Target, a NUDIX domain-containing protein from unclassified Theionarchaea: MRDVVTAVLKRGDKILLVKRGVLVNTFKEKWSCISGRMESTPLESVLKEIYEETGLSSNQVTLVKEGKVLQARGEHIQFRVHPFLFEVNCSEIRLNWENTEYRWVHPEEIGTYETVPRLRETIESVLNEWDLT

Starting antibody Fv: VH: EVQLVESGGGLVQPGGSLRLSCAASGFGEYSPRFHWVRQAPGKGLEWVASINTNSGSTSYADSVKGRFTISADTSKNTAYLQMNSLRAEDTAVYYCARPAQGNGYYISSMAYWGQGTLVTVSS VL: DIQMTQSPSSLSASVGDRVTITCRASQSIDVIVAWYQQKPGKAPKLLIYSNSKLQSGVPSRFSGSRSGTDFTLTISSLQPEDFATYYCQQFDFRKYIYTFGQGTKVEIK

Co-folded model of the target and the binder:
């Protein structure tokens, strides 16, 4: 069983999508939310991933919601996904090596992107219409 | 409909122990987080402890660290507060609370409350 | 640690008055605030969460807002059932700590 954290970052009515690079192990060149392996507490892990992948420090984000832990299956590994919703007060993103592009998108537009599997399900586990106002 | 029912309060001497329970029912899509909040007679609200029942993560107010332990039994949808080394200033009504929900849970909020259980610490 | 200073500690008002209660956080960036109403002998009732979101079943005369480190609960036209004590509450997600303000008792003038 492997634990991963996922951050849905919102700014106003948009959320952050990032495009996975060619050097990552899985889902090369697919769009995703900020995600990574849980190495400590879920919150410490997700804040670390946000900083590493976007350059946003913990004082540039505010935790809004914690989501239900989602179960997912790989062929030989089961995953637990720990989703979070954060509000971001800074639009400037500094990507690391893992992602090549980023976009602030309306959730309605997600279908126009080639995404990792179950991205919409993960987003909807922590995001509703009231959060976007 | 949703309910939180606290139990286990009573009279105890200083230095004694009590175990409080909070039974949750009617929460369909579940929230894994329970809070304990107390209110001394005539005083304001004081957060005491929280648990996330899925991860097992806990947090405590400084005033109770080392003396109180929050735990849960997910098969019974019940949270507990083990209170040891009780002091007179622990005298309060103890409430159980859970966050607002809406595709996840608003972690900063306490939307559902029980009616409380009284703990009196007196010689 | 983030501290919440709630003011005033009490106020007197008449039915129909606009009432404003303020909580000031010692730091602005890490704080999300909720507001609660409590009547004697009853559990607290959530009014506002996430600074400004109205809880289901709460009348629209209640509103919440933020300006810098100041968080405000407003009752636009006070009703007889609104005489109660009000609490703000913050969450410090870095430390997983919740803190309530000291309360504001709203009394009939």
């Amino acid at each position: 069983m492997r634990d991963v954290v996922t951050a849905v970052l919102k700014r106003g009515d948009k959320i952050l999508l990032v495009k996975r690079g060619v050097l990552v192990n899985t889902f090369k060149e697919k769009w995703s939310c900020i995600s990574g392996r849980m190495e400590s507490t879920p919150l410490e892990s997700v804040l670390k991933e946000i900083y590493e992948e976007t350059g946003l420090s913990s004082n540039q984000v505010t935790l809004v919601k914690e989501g239900k832990v989602l179960q997912a299956r790989g062929e030989h590994i089961q995953f637990r996904v720990h989703p979070f919703l954060f509000e971001v007060n800074c639009s400037e993103i500094r990507l690391n090596w893992e992602n090549t592009e980023y976009r602030w998108v309306h959730p309605e537009e997600i279908g126009t992107y080639e995404t990792v599997p179950r991205l919409r399900e993960t987003i909807e586990s922590v995001l509703n219409e009231w959060d976007l106002t | 409909e949703v309910q939180l029912v606290e139990s286990g309060g009573g009279l105890v001497q200083p230095g004694g122990s009590l175990r409080l329970s909070c039974a949750a029912s009617g929460f369909g899509e579940y929230s894994p987080r329970f809070h304990w909040v107390r209110q001394a007679p005539g005083k304001g609200l004081e957060w005491v402890a929280s648990i996330n029942t899925n991860s097992g993560s806990t947090s405590y107010a400084d005033s109770v660290k080392g003396r109180f332990t929050i735990s849960a039994d997910t098969s019974k949808n019940t949270a507990y507060l083990q209170m040891n080394s009780l002091r007179a200033e622990d005298t309060a009504v103890y409430y159980c609370a859970r966050p607002a929900q809406g595709n996840g849970y608003y972690i900063s909020s306490m939307a559902y409350w029980g009616q409380g259980t009284l703990v009196t610490v007196s010689s | 640690d983030i501290q919440m200073t709630q003011s005033p500690s009490s106020l007197s008002a008449s039915v129909g008055d606009r009432v404003t209660i303020t909580c000031r956080a010692s730091q602005s960036i890490d704080v999300i605030v909720a507001w609660y109403q409590q009547k004697p002998g009853k559990a607290p009732k959530l009014l506002i969460y996430s600074n400004s979101k109205l809880q289901s079943g709460v009348p629209s005369r209640f509103s919440g807002s933020r300006s810098g480190t100041d968080f405000t609960l407003t009752i636009s036209s006070l009703q007889p059932e609104d005489f109660a004590t009000y609490y703000c509450q913050q969450f410090d997600f870095r430390k997983y700590i919740y803190t309530f303000g000291q309360g504001t008792k709203v009394e009939i003038k």

The site centred on the target strand from Val61 to Glu66, flanked by helices carrying Leu43, Leu47 and Ser58 and by the stretch from Glu124 to Thr133. CDR-H3 lay along the strand, while CDR-L3 covered the helical leucines. Antibody residues carry H: or L: and are numbered sequentially along each chain; target residues have no prefix.

Both the structures and the effects of changes were computed, with nothing measured in the lab. Each round modified the parent, meaning the best design so far, and only improvements were kept.

## Round 1

With H:S57V + H:I107V, predicted affinity rose. In CDR-H2, H:Ser57 had only grazed Pro42, whereas valine packed on Thr41. In CDR-H3, H:Val107 kept isoleucine's contacts with Leu63 and Glu66, adding packing on Lys65 and a backbone hydrogen bond with Val64, although H:Tyr106 lost its bond to Lys65. The smaller side chain may have fitted the strand better, but either change could explain the gain. Both entered the parent.

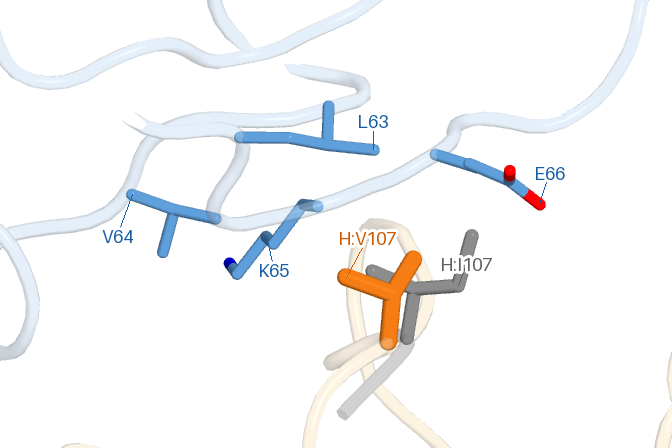
H:I107V beside Leu63 to Glu66, with the old side chain in gray, the new one in orange and target residues in blue. Dashes in these pictures mark polar contacts in a single prediction; only those that persist from model to model count as bonds in the text.

## Round 2

H:V107I + L:R94P was predicted to weaken binding sharply. L:Arg94, in CDR-L3, had packed on Ser58 and hydrogen-bonded to Asn59. Proline cannot donate that bond and constrains the backbone, while isoleucine put bulk back against the strand. The variant could not be placed reliably, leaving its contacts unknown.

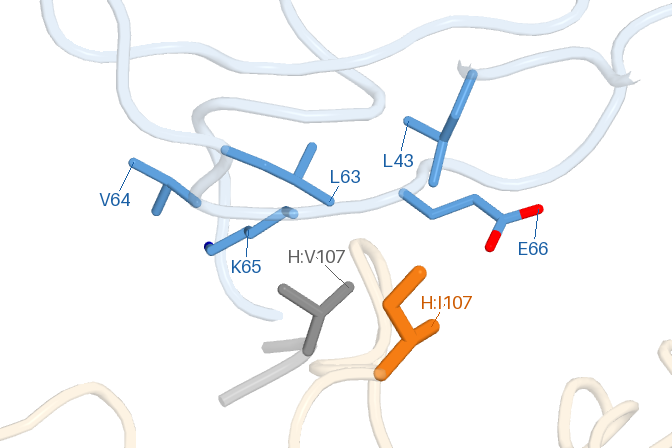
H:V107I with Leu43 and Leu63 to Glu66.

## Round 3

The predicted effect of H:Y105F + H:V107I was strongly negative. H:Phe105 kept the backbone bond with Glu66. H:Ile107 kept the one with Val64, so that bond did not require valine, but it no longer packed on Lys65. Despite small gains elsewhere, the light chain lost hydrogen bonds to Asn89 and Trp130. Either the missing hydroxyl or the added methyl may have shifted the antibody.

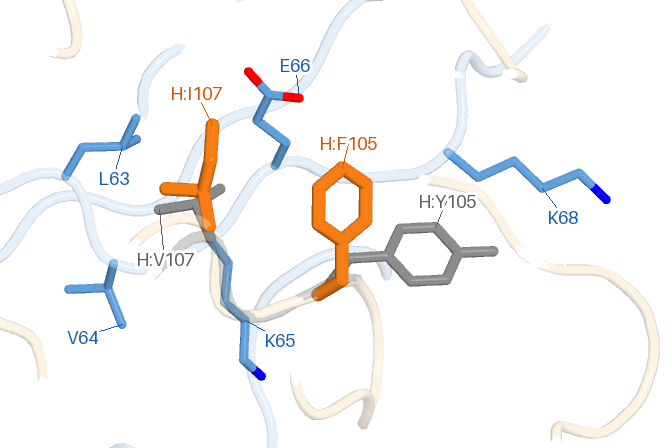
H:Y105F + H:V107I with Leu63 to Glu66 and Lys68.

## Round 4

L:R94F alone made predicted affinity fall steeply. No dependable binding arrangement emerged once an aromatic ring replaced the arginine beside Ser58 and Asn59. This polar patch probably suited a flexible hydrogen-bond donor better than a rigid, nonpolar group.

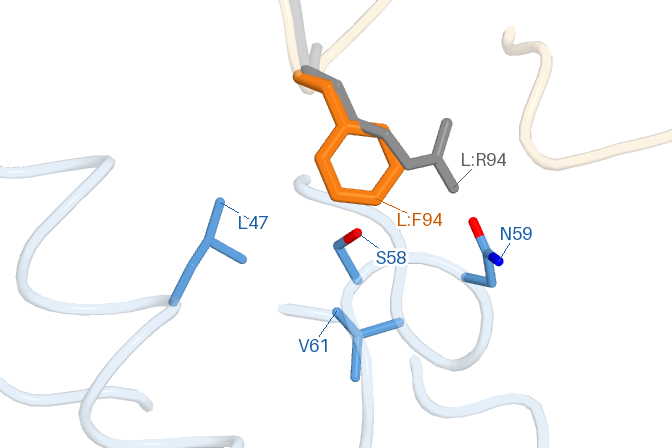
L:R94F laid onto the parent's pose, near Leu47, Ser58, Asn59 and Val61.

## Round 5

For H:N52F + L:F93Y, predicted affinity fell a long way. In CDR-H2, phenylalanine traded H:Asn52's hydrogen bond to Glu66 for a glancing contact. L:Phe93 had packed on Leu47, Val61, Thr62 and Leu63; tyrosine reached Leu43 and bonded to the Val61 backbone, but stopped packing on Val61 and Thr62. CDR-H3 also lost backbone bonds to Lys65 and Ser125, suggesting that one or both larger side chains had displaced it.

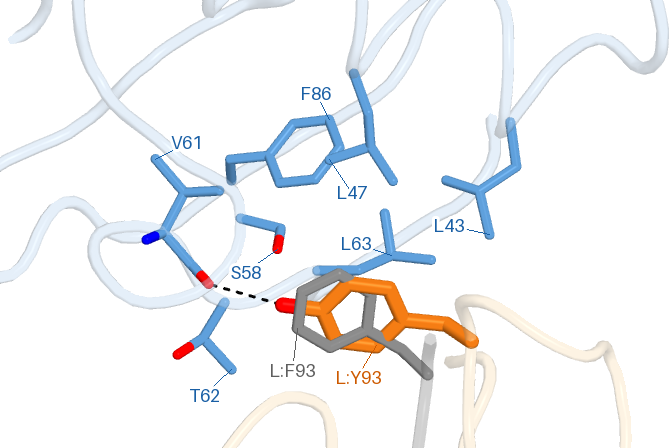
L:F93Y among Leu43, Leu47, Ser58, Val61 to Leu63 and Phe86.

## Round 6

H:V107I + L:R94S had a large negative predicted effect. The model gave no trustworthy placement in which to follow the parent's contacts with the strand or with Ser58 and Asn59. Serine is polar but may have been too short to stand in for arginine, though the accompanying isoleucine clouded that reading.

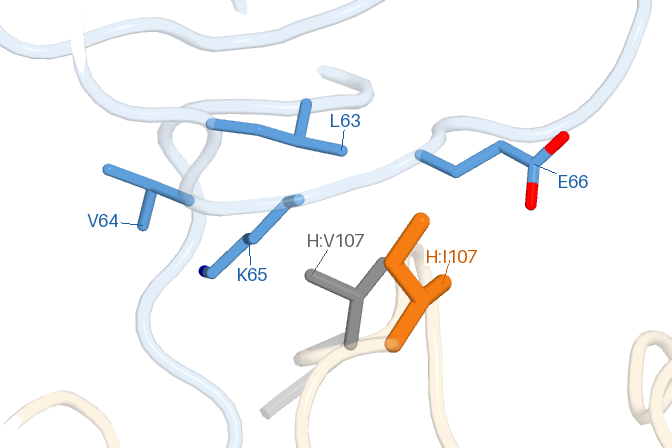
H:V107I against Leu63 to Glu66.

## Round 7

The single change H:N103S was predicted to weaken binding. H:Asn103, in CDR-H3, had hydrogen-bonded to Lys65 and to the backbone of Glu124 and Leu127. Serine kept these bonds and added others to the Ser125 and Val126 backbone, while L:Lys53 lost its bond to Trp130. The local contacts did not explain the decline.

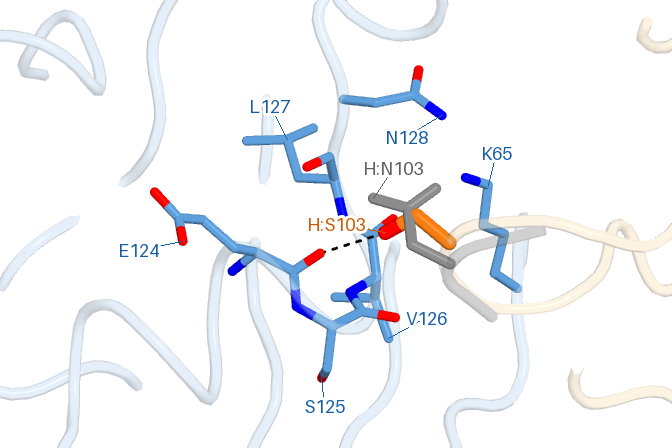
H:N103S with Lys65 and Glu124 to Asn128.

## Round 8

Predicted affinity fell with H:Y105L + H:Y106T. H:Leu105 preserved the backbone bond with Glu66. H:Tyr106 had packed on Val64 and Lys65 and hydrogen-bonded to Asp131, but threonine merely brushed the strand, probably being too short to span that gap. Light-chain contacts with Trp130 were lost too.

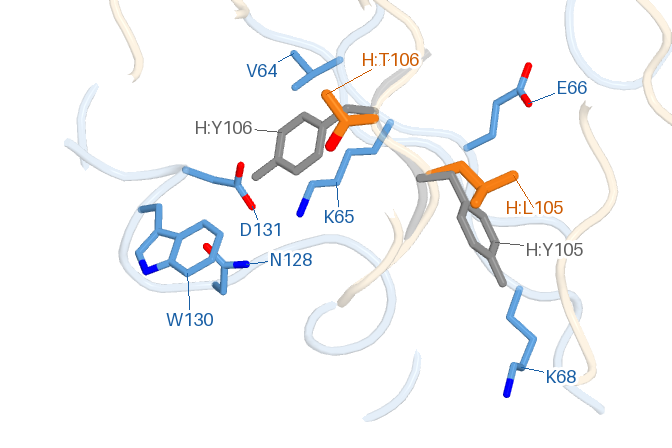
H:Y105L + H:Y106T with Val64 to Glu66, Lys68, Asn128, Trp130 and Asp131.

## Round 9

L:I32H was predicted to strengthen binding. This CDR-L1 residue packed on Thr62 both before and after. Elsewhere, H:Tyr106 regained its hydrogen bond to Lys65 and L:Arg94 stopped packing on Ser58. Histidine's flat, polar ring may have suited the threonine's surroundings, though the contacts offered no clear reason. The change was carried forward.

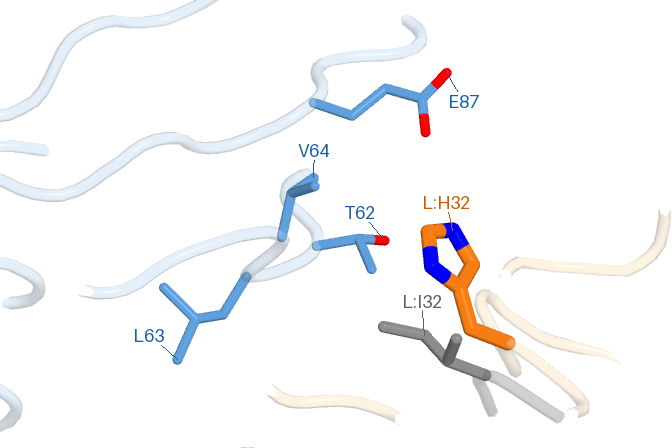
L:I32H beside Thr62 to Val64 and Glu87.

## Round 10

The predicted effect of H:N54D + L:I29V was positive. In CDR-H2, H:Asn54 had skimmed Val69, and aspartate lightly touched Lys68 as well. L:Val29 brushed Asn59, where isoleucine had made no lasting contact. H:Tyr30 gained packing on Lys68 and L:Arg94 regained it on Ser58, while H:Asn52 lost its bond to Glu66. A negative charge near Lys68 may have helped, but neither change was tested alone. Both joined the parent.

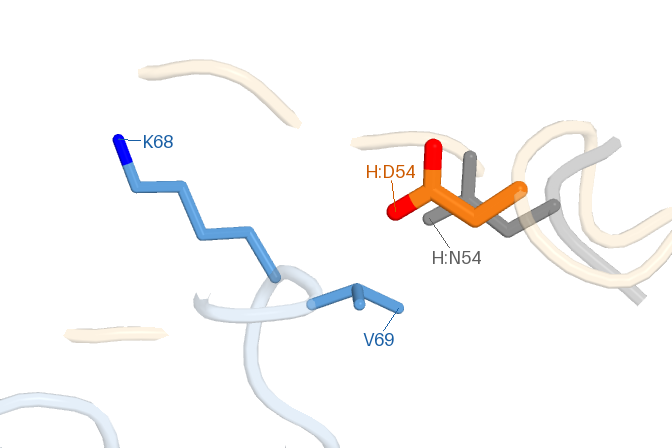
H:N54D near Lys68 and Val69.

## Round 11

After H:D54E + H:Y106F, predicted affinity fell markedly. The longer H:Glu54 packed on Val69 but no longer touched Lys68. H:Phe106 still packed on Val64 and Lys65, yet lost tyrosine's hydrogen bonds to Lys65 and Asp131 and its packing on Asp131. L:Tyr49 also lost its bond to Trp130. Removing a hydroxyl from between charged residues was a plausible cause, though glutamate may have contributed.

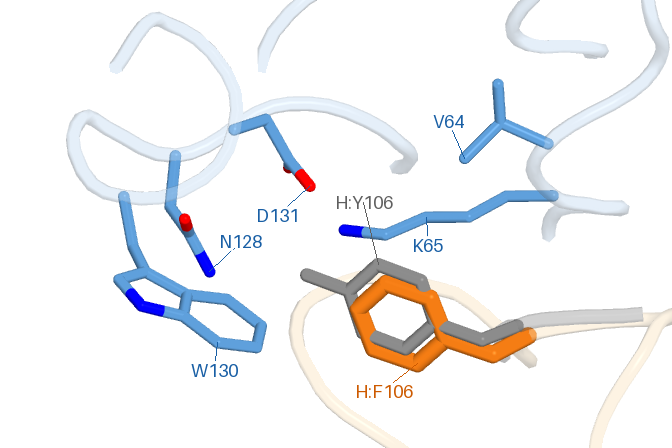
H:Y106F with Val64, Lys65, Asn128, Trp130 and Asp131.

## Round 12

H:R33L + L:F93W had a negative predicted effect. In CDR-H1, leucine gave up H:Arg33's salt bridge with Glu66 and made no stable contact. L:Trp93 kept phenylalanine's packing, extended it to Leu43, Ser58 and Phe86, and bonded to the Val61 backbone. However, heavy-chain packing on Thr41, Val64 and Val126 disappeared. The lost charge pair may have outweighed the broader contact, or the bigger ring may have pushed the heavy chain away.

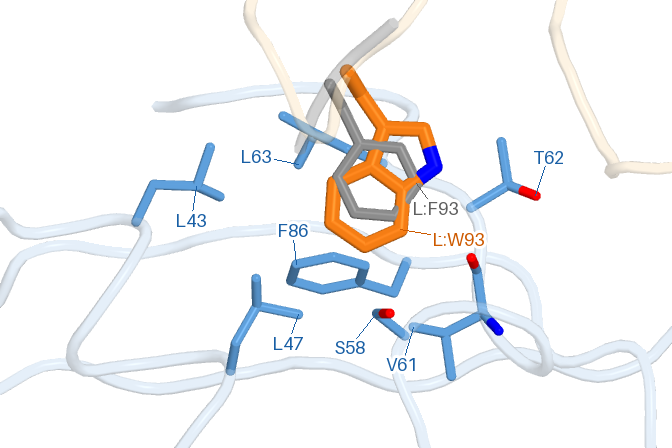
L:F93W among Leu43, Leu47, Ser58, Val61 to Leu63 and Phe86.

## Round 13

On its own, H:V107R was predicted to weaken binding severely. Valine had fitted closely against Leu63 to Glu66, whereas the arginine variant found no convincing position on the target. A long, charged side chain probably could not be accommodated beside Leu63.

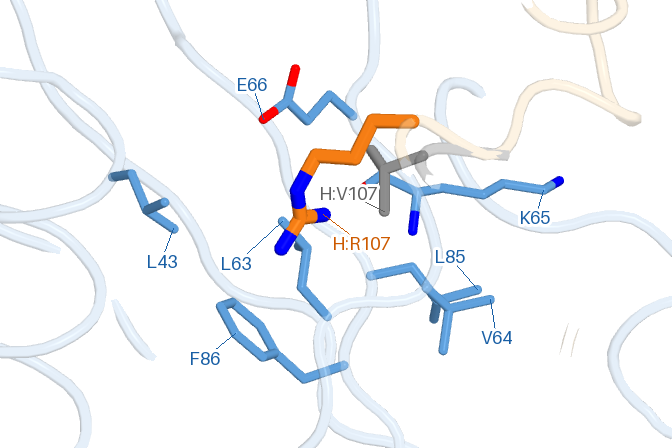
H:V107R laid onto the parent's pose, with Leu43, Leu63 to Glu66, Leu85 and Phe86.

## Round 14

With H:G102A + H:N103G, predicted affinity fell. H:Ala102 retained glycine's backbone bonds to Lys65 and Asn128. H:Gly103 made only a backbone bond with Val126, losing asparagine's bonds to Lys65, Glu124 and Leu127 and its packing on Val126 to Asn128. The missing side chain seemed the likelier cause.

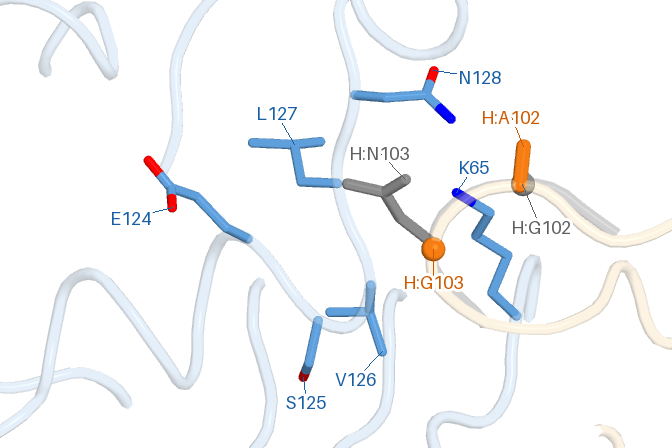
H:G102A + H:N103G with Lys65 and Glu124 to Asn128.

## Round 15

H:D54N + L:F93L produced a large fall in predicted affinity. H:Asn54 grazed Gly67 and Val69, leaving Lys68. L:Leu93 packed on Leu43 and Leu63 but gave up Leu47, Val61 and Thr62. H:Asn52 regained its bond to Glu66, while H:Asn103 lost hold of Leu127 and H:Tyr106 lost its bond to Lys65. Leucine may have underfilled the hydrophobic patch, although the charge at H:54 was removed at the same time.

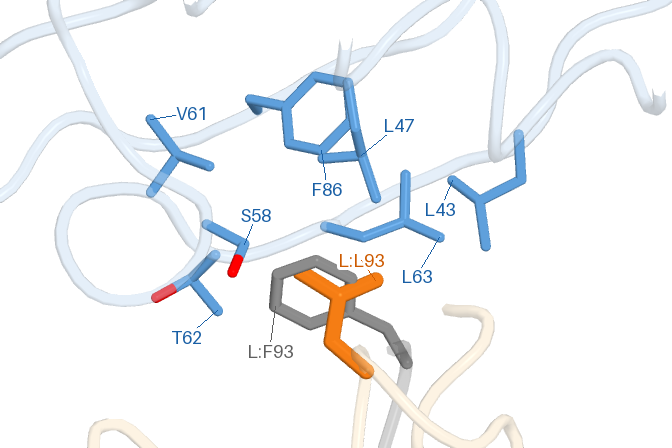
L:F93L among Leu43, Leu47, Ser58, Val61 to Leu63 and Phe86.

## The final design and what the target favored

The best design came from round 10 and carried H:N54D + H:S57V + H:I107V + L:I29V + L:I32H. Its interface was modelled with confidence, and its predicted affinity was far above that of the start.

Final sequence: VH: EVQLVESGGGLVQPGGSLRLSCAASGFGEYSPRFHWVRQAPGKGLEWVASINTDSGVTSYADSVKGRFTISADTSKNTAYLQMNSLRAEDTAVYYCARPAQGNGYYVSSMAYWGQGTLVTVSS VL: DIQMTQSPSSLSASVGDRVTITCRASQSVDVHVAWYQQKPGKAPKLLIYSNSKLQSGVPSRFSGSRSGTDFTLTISSLQPEDFATYYCQQFDFRKYIYTFGQGTKVEIK

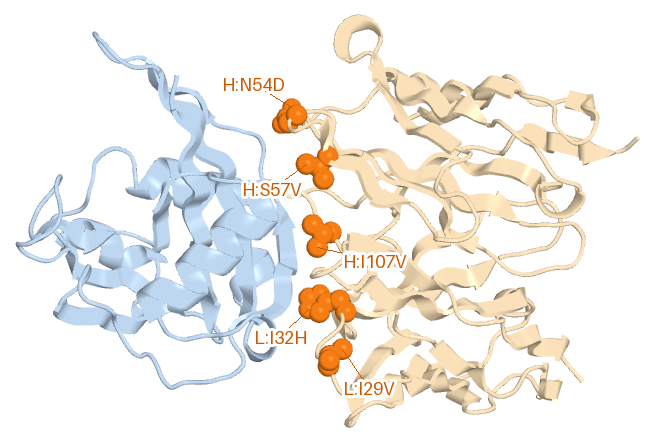
The final complex, with the target in pale blue, the antibody in pale orange and side chains differing from the start as orange spheres.

The predictions favored CDR-H3 pairing its backbone with the strand at Val64 and Glu66, with a compact valine at H:107. Single changes supported asparagine at H:103 against Glu124 to Asn128, arginine at L:94 beside Ser58, and histidine at L:32 on Thr62.

Evidence from paired changes was less direct. It pointed to tyrosines at H:105 and H:106, the latter bridging Lys65 and Asp131, to H:Arg33 opposite Glu66, and to phenylalanine at L:93 on Leu47 and Val61 to Leu63. H:Asp54, H:Val57 and L:Val29 accompanied gains at the rim, without individual credit.

The predictions argued against a long or charged residue at H:107, replacing L:Arg94, and shortening H:Asn103 or H:Tyr106. Extra contacts at one position were no guarantee of a predicted gain, especially when others were lost elsewhere.